Student: What is the target?

Tutor: A STAS domain-containing protein from Mycobacteriaceae, possibly just one domain of it. The site is mostly helical, with aromatic and aliphatic side chains bordered by arginines and glutamines.

Student: The target sequence is: MPVASTVQLHVDLPAADEVRRCGRAVFTAQELSDARMLITVQGDVDATNRQELGRFIQRHTRVSKQLILDLTAVDFFGSQAFTALYYVSVQCARRDTDWMVVAGRTVRRVLGICDPHGELPVVAEFGAALARLDHVAKCRHAVAWGE

The starting design, a 94-residue minibinder, is: SEEFLKNLSKEDRERIEKYEKELAELDKILSALFQEYLRVEKRKRKLKKKDSEKKKELEKEMKKLYEEMREVIIEMVEIFFDLFEFEDEIEARQ

In silico complex, binder last:
């Protein structure tokens, strides 16, 4: 699928349930389905807005079975911002939430240093995140029902 | 939120400020380690193919820096859990 189609897909989704402007960044949250939350981040993420990003993600993922964190519109991503991603990783593991990070070049550069072994579930394209979460949901369903 | 901050007792505000101060100190450490990693990586990229022994030394240094960064990141995440849990407790009292 072309990259432009992926961006247009989540831009074309229903209006965000919440929009939070914090420093030089905008965070949005929207339910893609009863079980799947999409959180997007635009702009600059650094130490000045990192706690609020963590808090925003925590607030909007308390009951979600799946999370997509779309960072493709991030212009700057500091090493301190990575701590928010690691927090989310631990939170998702504790809550048994399946999640994916969609990361552009800016974020992937920091991930290459801070997450060199690929512990975080990162893909380059939104469509890939959807496909992997669909697959994980099918695997969970098969196990739960003996298939 | 402004409502949350407005309803804080002095003691609760001081505890939140302590967490944020701890995070700020760890931010300085993480930033310094990250910048040093970048400096070492740049030196490694400038080496020629025949400098294989020096490349290994720089890779070992980068691994050590990564491990130090990981320890700082884990400590910061533990503070995030403590801070957010405390904020949830305050909201439950209100």
């Amino acid at each position: 699928m072309p990259v432009a189609s992926t961006v247009q897909l989540h831009v074309d989704l229903p209006a965000a349930d919440e929009v939070r402007r914090c420093g030089r960044a905008v965070f949005t949250a929207q339910e893609l389905s009863d079980a799947r939350m999409l959180i997007t981040v635009q702009g600059d993420v650094d130490a000045t807005n990192r706690q609020e990003l963590g808090r925003f993600i925590q607030r909007h993922t308390r009951v979600s079975k799946q999370l997509i964190l779309d960072l493709t519109a991030v212009d700057f991503f500091g090493s301190q911002a990575f701590t928010a991603l690691y927090y989310v990783s631990v939170q998702c593991a504790r809550r048994d939430t399946d999640w994916m990070v969609v990361a552009g070049r800016t974020v992937r550069r920091v991930l290459g240093i801070c997450d060199p072994h690929g512990e975080l579930p990162v893909v380059a394209e939104f469509g890939a995140a959807l496909a992997r979460l669909d697959h994980v949901a099918k695997c969970r369903h098969a196990v739960a029902w003996g298939e | 939120s402004e409502e949350f901050l407005k309803n804080l007792s002095k003691e609760d505000r001081e505890r939140i400020e302590k967490y944020e101060k701890e995070l700020a100190e760890l931010d300085k450490i993480l930033s310094a380690l990250f910048q040093e990693y970048l400096r070492v990586e740049k030196r490694k990229r400038k080496l020629k193919k025949k400098d294989s022994e020096k490349k290994k030394e720089l890779e070992k240094e980068m691994k050590k820096l990564y491990e130090e960064m990981r320890e700082v990141i884990i400590e910061m995440v533990e503070i995030f859990f403590d801070l957010f849990e405390f904020e949830d407790e305050i909201e439950a009292r209100q």

How do they meet?

Tutor: The binder's second helix runs past target Q51, S79 and I113, while its third lies across target T83, Y86 and Y87. All structures and binding effects here come from computation, not measurement. Each step makes swaps in the parent, the best binder so far.

Student: Could I73D/E87R boost affinity?

Tutor: No, it likely reduces binding sharply, and no reliable pose emerges. Binder I73 sits against target F82, T83 and Y86, where aspartate would bury a charge. Binder E87 pairs with target R55, which would repel arginine. Either could be responsible.

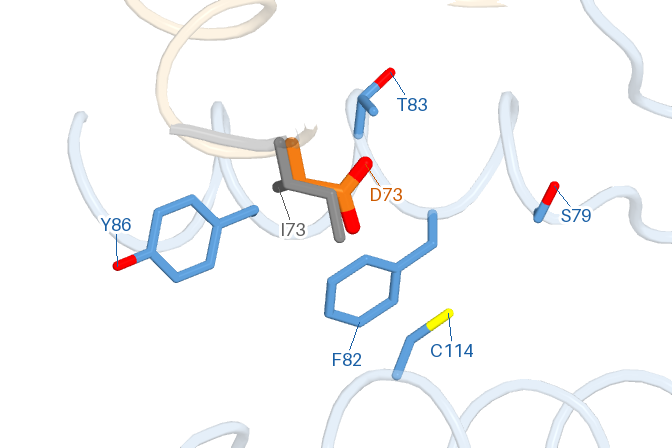
I73D overlaid on the parent's pose near target F82, T83 and Y86, with the old side chain gray, the new orange and target residues blue. Here and below, any dashes link polar atoms that lie close in one sampled model; the description keeps to bonds found in a majority of the models.

Student: What does E53K/F80M do to binding?

Tutor: Improvement, the prediction says, so this becomes the parent. Binder position 53 has no lasting target contact either way. At 80, methionine keeps the ring's contacts with target R50 and Y87 but gives up Q51 and T83. Binder E20 now hydrogen-bonds to target Q51 and pairs with R55. A slimmer, flexible chain may fit better, though neither swap is tested alone.

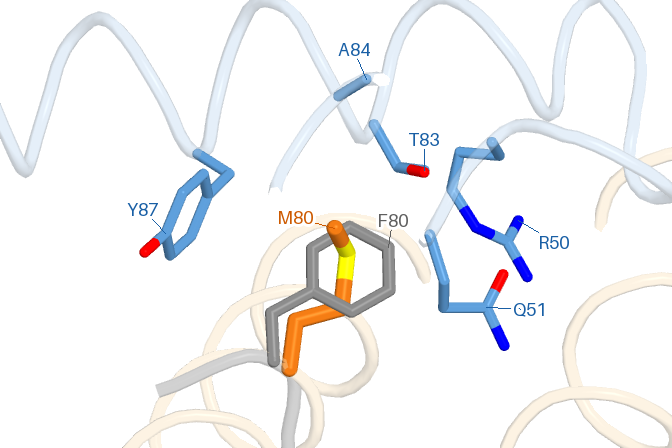
F80M beside target R50, Q51, T83 and Y87.

Student: Does E20L/L23T/F81W/F84L push affinity up or down?

Tutor: Down, steeply, in the model. The binder loses E20's polar links and L23's packing on target Q51. The pose shifts: leucine 84 leaves target Q51, G54 and R55 for the Y87, V90, Q91 and R94 patch that binder F81 covers in the parent, and tryptophan reaches only V90 and R94.

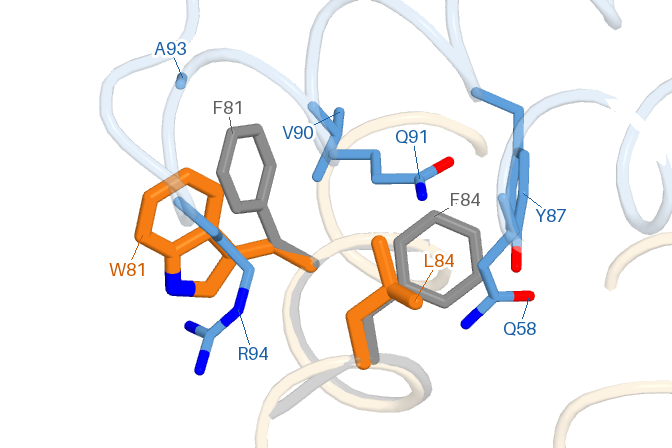
F84L and F81W near target Y87, V90 and R94, with the old binder overlaid on the new pose.

Student: Might S31Q/F81V strengthen binding?

Tutor: No, it likely weakens it greatly. Glutamine 31 rests on target Q80, which serine only grazes, but valine 81 hardly reaches target V90 and R94. Losing the ring's broad coverage probably matters, and binder R45 also comes near the like-charged target R109.

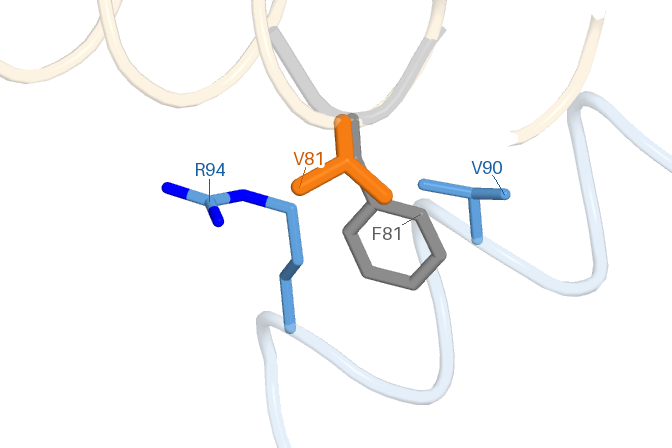
F81V by target V90 and R94, with the old binder overlaid on the new pose.

Student: A verdict on L23R/Y37F?

Tutor: Decline, and a large predicted one. Phenylalanine 37 keeps target I113 and adds C114. Arginine 23, however, trades packing on target Q51 for a spot near the positive R50, and binder E20 loses its salt bridge. Repulsion is a plausible cause.

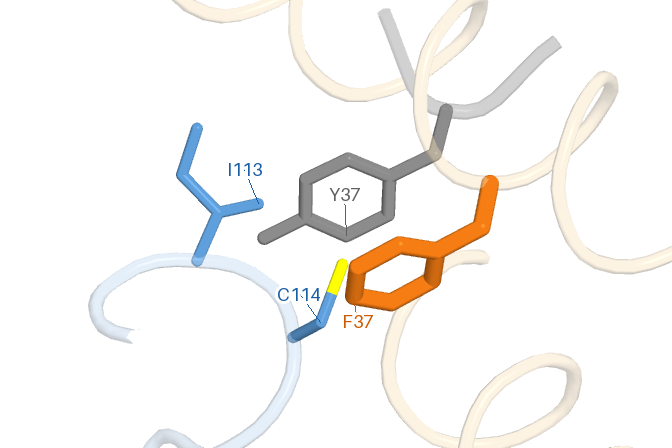
Y37F beside target I113 and C114.

Student: Which way does Y66L/I74L/F81L/F84I move affinity?

Tutor: Far down, as computed. Binder position 66 lets go of target P116 and H117, and 74 of target Y86. In a shifted pose, leucine 81 holds only target V90, while isoleucine 84 takes over F81's patch. Hydrophobicity alone seems insufficient without the right shape.

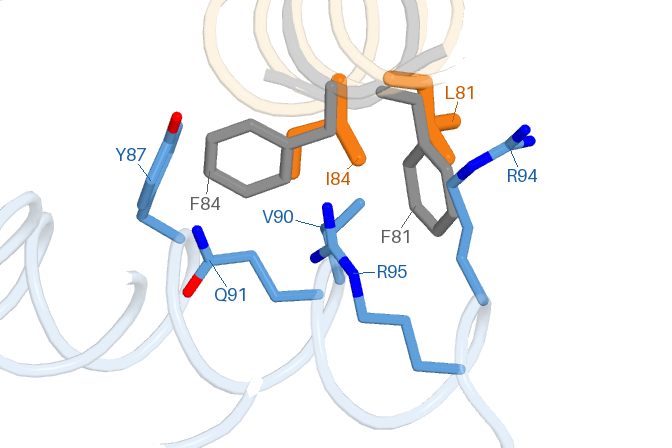
F84I and F81L near target Y87, V90 and R94, with the old binder overlaid on the new pose.

Student: Could F34D/V77L tighten binding?

Tutor: No, binding likely falls sharply, with no dependable pose. Binder F34 nestles among target S79, V110, I113 and C114, a largely nonpolar spot ill suited to aspartate. Leucine may also crowd the space V77 fills against target T83, Y86 and Y87.

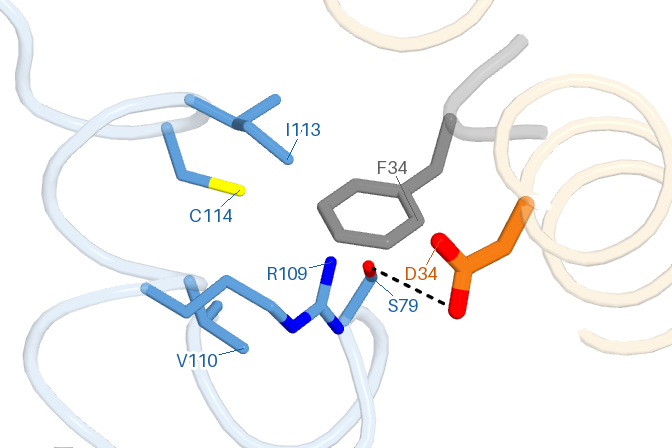
F34D among target S79, V110, I113 and C114.

Student: Sum up E20Y/L30S/M76Y/V77M.

Tutor: Decline, predicted to be severe. Tyrosine 20 still reaches target Q51 and R55, but without a salt bridge, and serine 30 loosens the packing on target S79. Tyrosine 76 turns to target R50 and Q51, and methionine 77 extends to V90, both leaving target T83. Perhaps bulky residues fit poorly over that threonine.

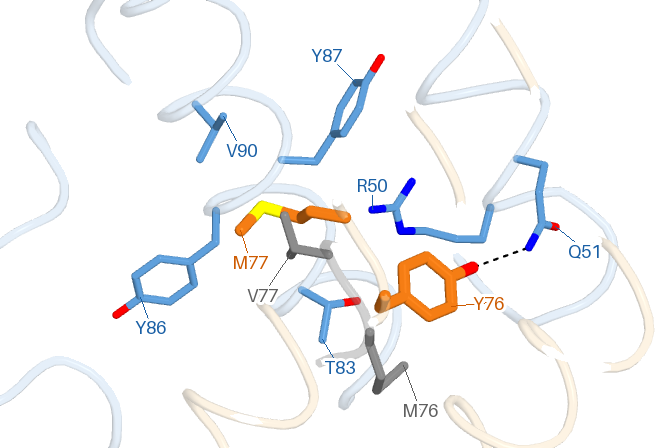
V77M and M76Y near target R50, Q51, T83 and Y87.

Student: Up or down for F34H/Y37R/M76G/M80Q?

Tutor: Well down, by prediction, and the binder shifts. Histidine 34 and arginine 37 abandon target I113 and hydrogen-bond to the target backbone at S79 and C114, respectively. Glycine 76 loses target T83, and glutamine 80 exchanges target R50 for a bond to Q91. These polar links apparently cannot replace the lost packing.

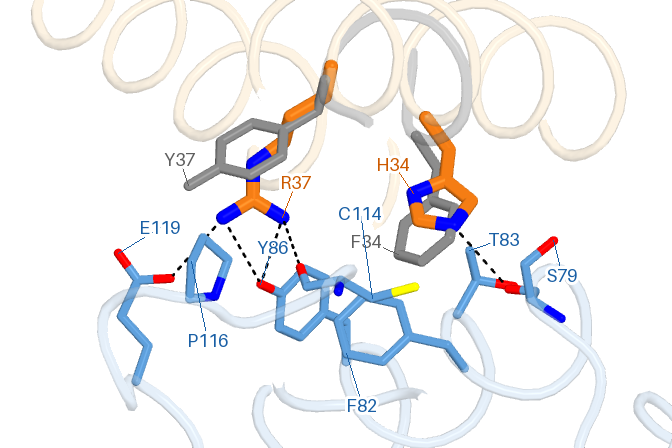
F34H and Y37R near target S79, Y86 and C114, with the old binder overlaid on the new pose.

Student: Could I74H/F81E raise affinity?

Tutor: No, it likely lowers it substantially. Histidine 74 loses target Y86. Glutamate 81 might seem a partner for target R94, yet it touches only V90, and the pose moves. That patch appears to prefer a ring to a charge.

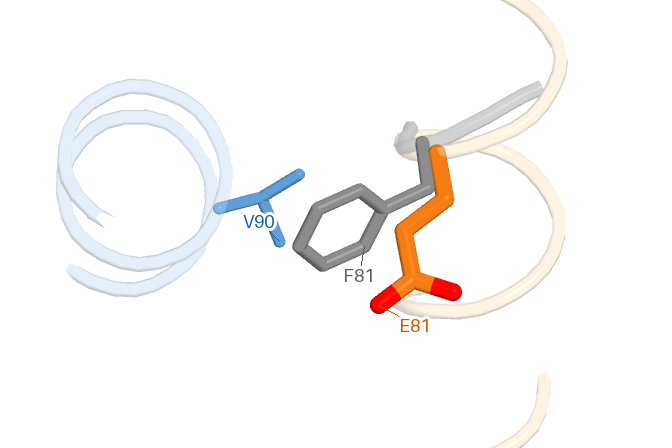
F81E by target V90, with the old binder overlaid on the new pose.

Student: Describe the effect of E20S/F34I/Y66R/F84S.

Tutor: Decline, a clear though less drastic one in the model. Serine 20 loses its target partners, isoleucine 34 only skims the pocket, and arginine 66 keeps target P116 but not H117. Serine 84 replaces broad ring packing with hydrogen bonds to target R55 and Y87, which may partly compensate.

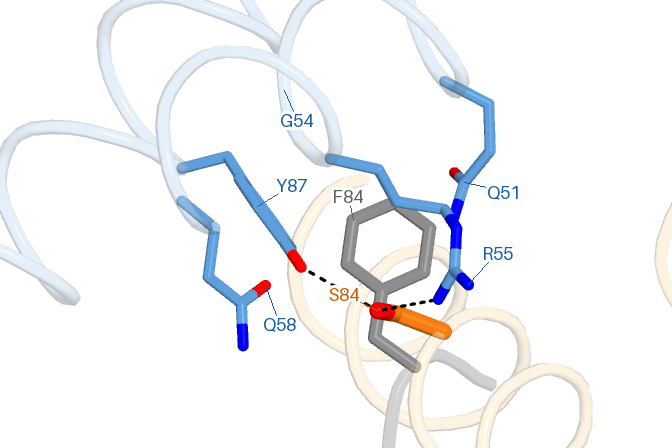
F84S near target Q51, R55 and Y87.

Student: What's your view of L23F/F34M/Y66M/E85M, up or down?

Tutor: Sharply down, the prediction suggests, with no trustworthy pose to explain why. In the parent, binder L23 meets target Q51, F34 fills the I113 pocket, Y66 lies on P116 and H117, and E85 only brushes R94. The blame cannot be divided.

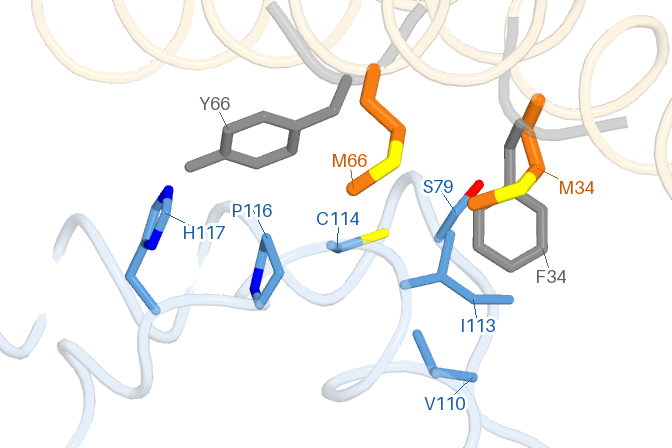
F34M and Y66M near target I113, C114, P116 and H117.

Student: Might F4L/D51K boost binding?

Tutor: No, binding likely stays level, so the parent stands. Binder position 4 is in the first helix and 51 is in a loop, and neither engages the target steadily before or after.

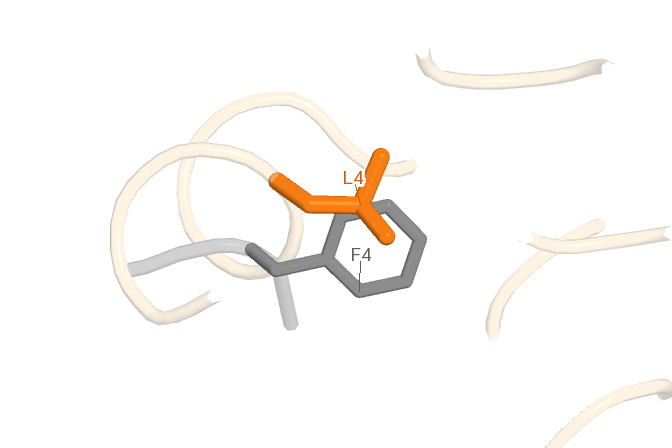
F4L, with no target residue close enough to draw.

Student: A one-word verdict on E20L/F34S/R70K/F81R?

Tutor: Decline, computed as large, and the pose is uncertain. Lysine 70 preserves the charge that pairs with target E119, but leucine 20 cannot pair with target R55. Two well-packed rings also go, and arginine 81 would face target R94, probably unfavorably.

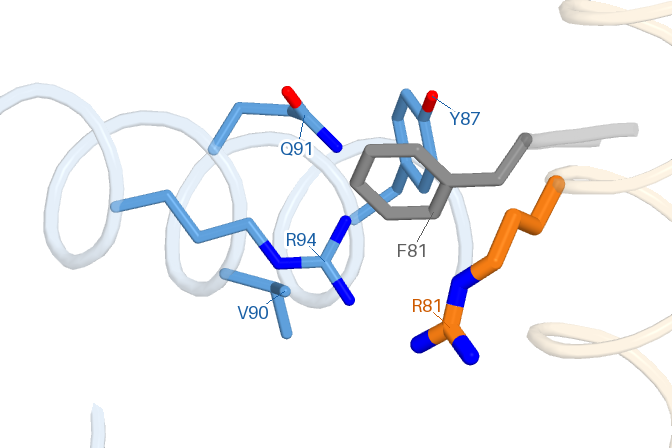
F81R near target Y87, V90, Q91 and R94.

Student: Does E20N/L23Y send affinity up or down?

Tutor: Down, heavily, as modelled. Asparagine 20 loses target R55 and scarcely meets Q51. Tyrosine 23 leaves target Q51 to hydrogen-bond with T83, and binder M80 loses target R50. Leucine may simply fit this edge better.

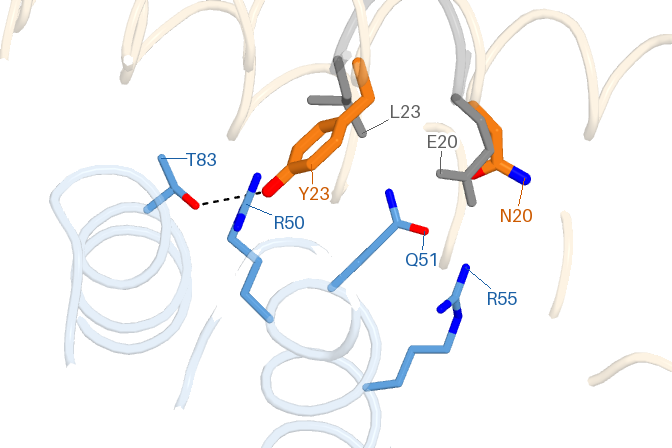
L23Y and E20N near target R50, Q51, R55 and T83.

Student: Could M76L/M80V improve affinity?

Tutor: No, it likely reduces it plainly. Leucine 76 keeps target T83 and adds Y87, while valine 80 trades target R50 for V90. The pose slides, pulling binder L23 and L30 off the target. Methionine's reach at 80 may help hold the alignment.

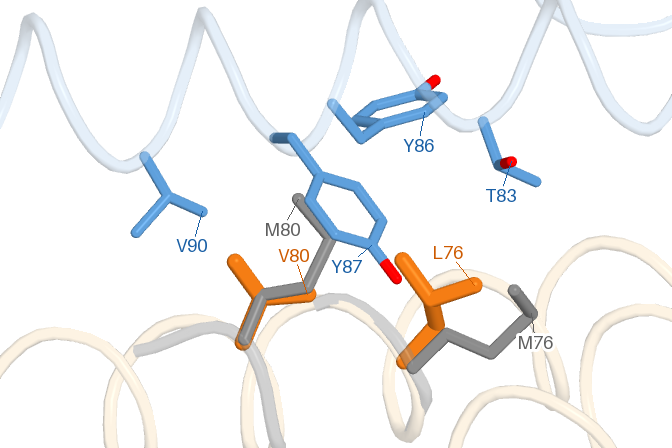
M80V and M76L near target T83, Y87 and V90, with the old binder overlaid on the new pose.

Student: And F34R/D88V?

Tutor: Decline, a steep one by prediction, with no convincing pose. Binder D88 only grazes target Q58, so suspicion falls on arginine 34, which would put a long, charged chain into the pocket by target V110 and I113.

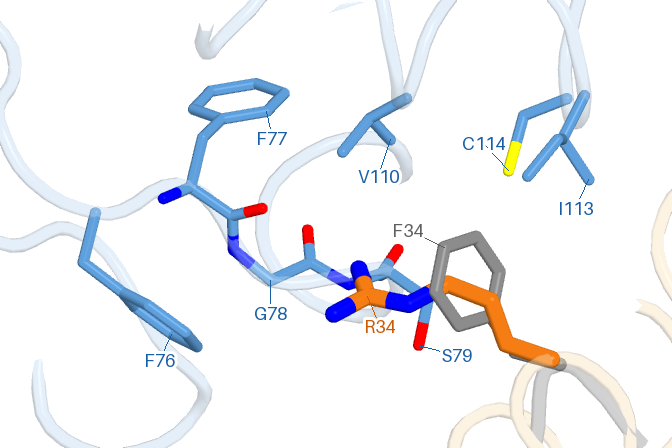
F34R overlaid on the parent's pose near target S79, V110, I113 and C114.

Student: Which way does E20Q/Y66Q/R70K/M76T push affinity?

Tutor: Up, in the prediction, making this the new parent. Glutamine 66 keeps target P116 and hydrogen-bonds to the I113 backbone. Lysine 70 retains the salt bridge to target E119 and leans on Y86, while threonine 76 stays on target T83. Glutamine 20 loses its contacts, but binder D88 now pairs with target R55. No single swap can claim the gain.

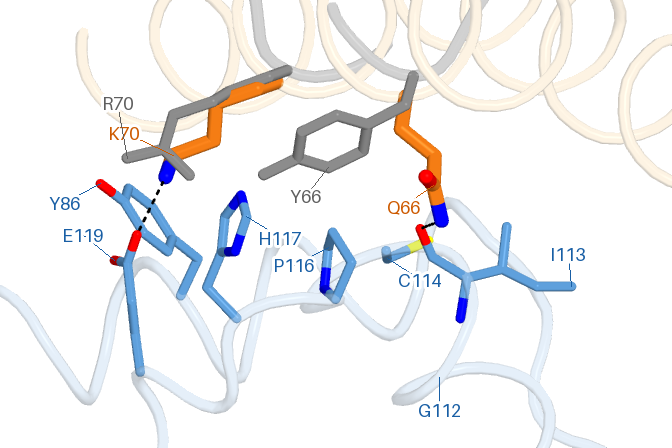
Y66Q and R70K near target Y86, I113, P116 and E119.

Student: Which design is best overall?

Tutor: That one, carrying E20Q/E53K/Y66Q/R70K/M76T/F80M. Its interface is modelled with confidence, and it is predicted to bind better than the start: SEEFLKNLSKEDRERIEKYQKELAELDKILSALFQEYLRVEKRKRKLKKKDSKKKKELEKEMKKLQEEMKEVIIETVEIMFDLFEFEDEIEARQ

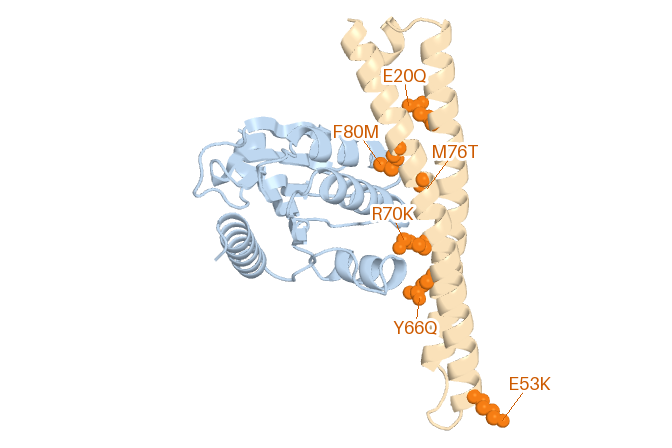
The final complex, with the target pale blue, the binder pale orange and side chains that differ from the start as orange spheres.

Student: So what does this target want from a binder?

Tutor: The predictions favor three phenylalanines: binder F34 in the pocket by target V110, I113 and C114, F81 across target Y87, V90, Q91 and R94, and F84 by target G54 and R55. Every variant replacing one fares worse, although always alongside other swaps.

Between them, the predictions favor aliphatic binder residues I73, I74 and V77 over the target's T83, Y86 and Y87 surface, with flexible M80 and compact T76. Binder L23 and L30 cover target Q51 and S79, and Y37 and M69 rest on target I113.

At the rim, they favor acidic binder residues, with D27 facing target R50, E41 facing R109, and E87 and D88 facing R55. Binder K70 complements target E119, and Q66 offers a hydrogen bond to the target backbone.

The changes to avoid, on these predictions, are charges in the nonpolar core, positive residues beside the target's arginines, bulkier side chains at binder 23 and 77, and trading broad packing for scattered hydrogen bonds.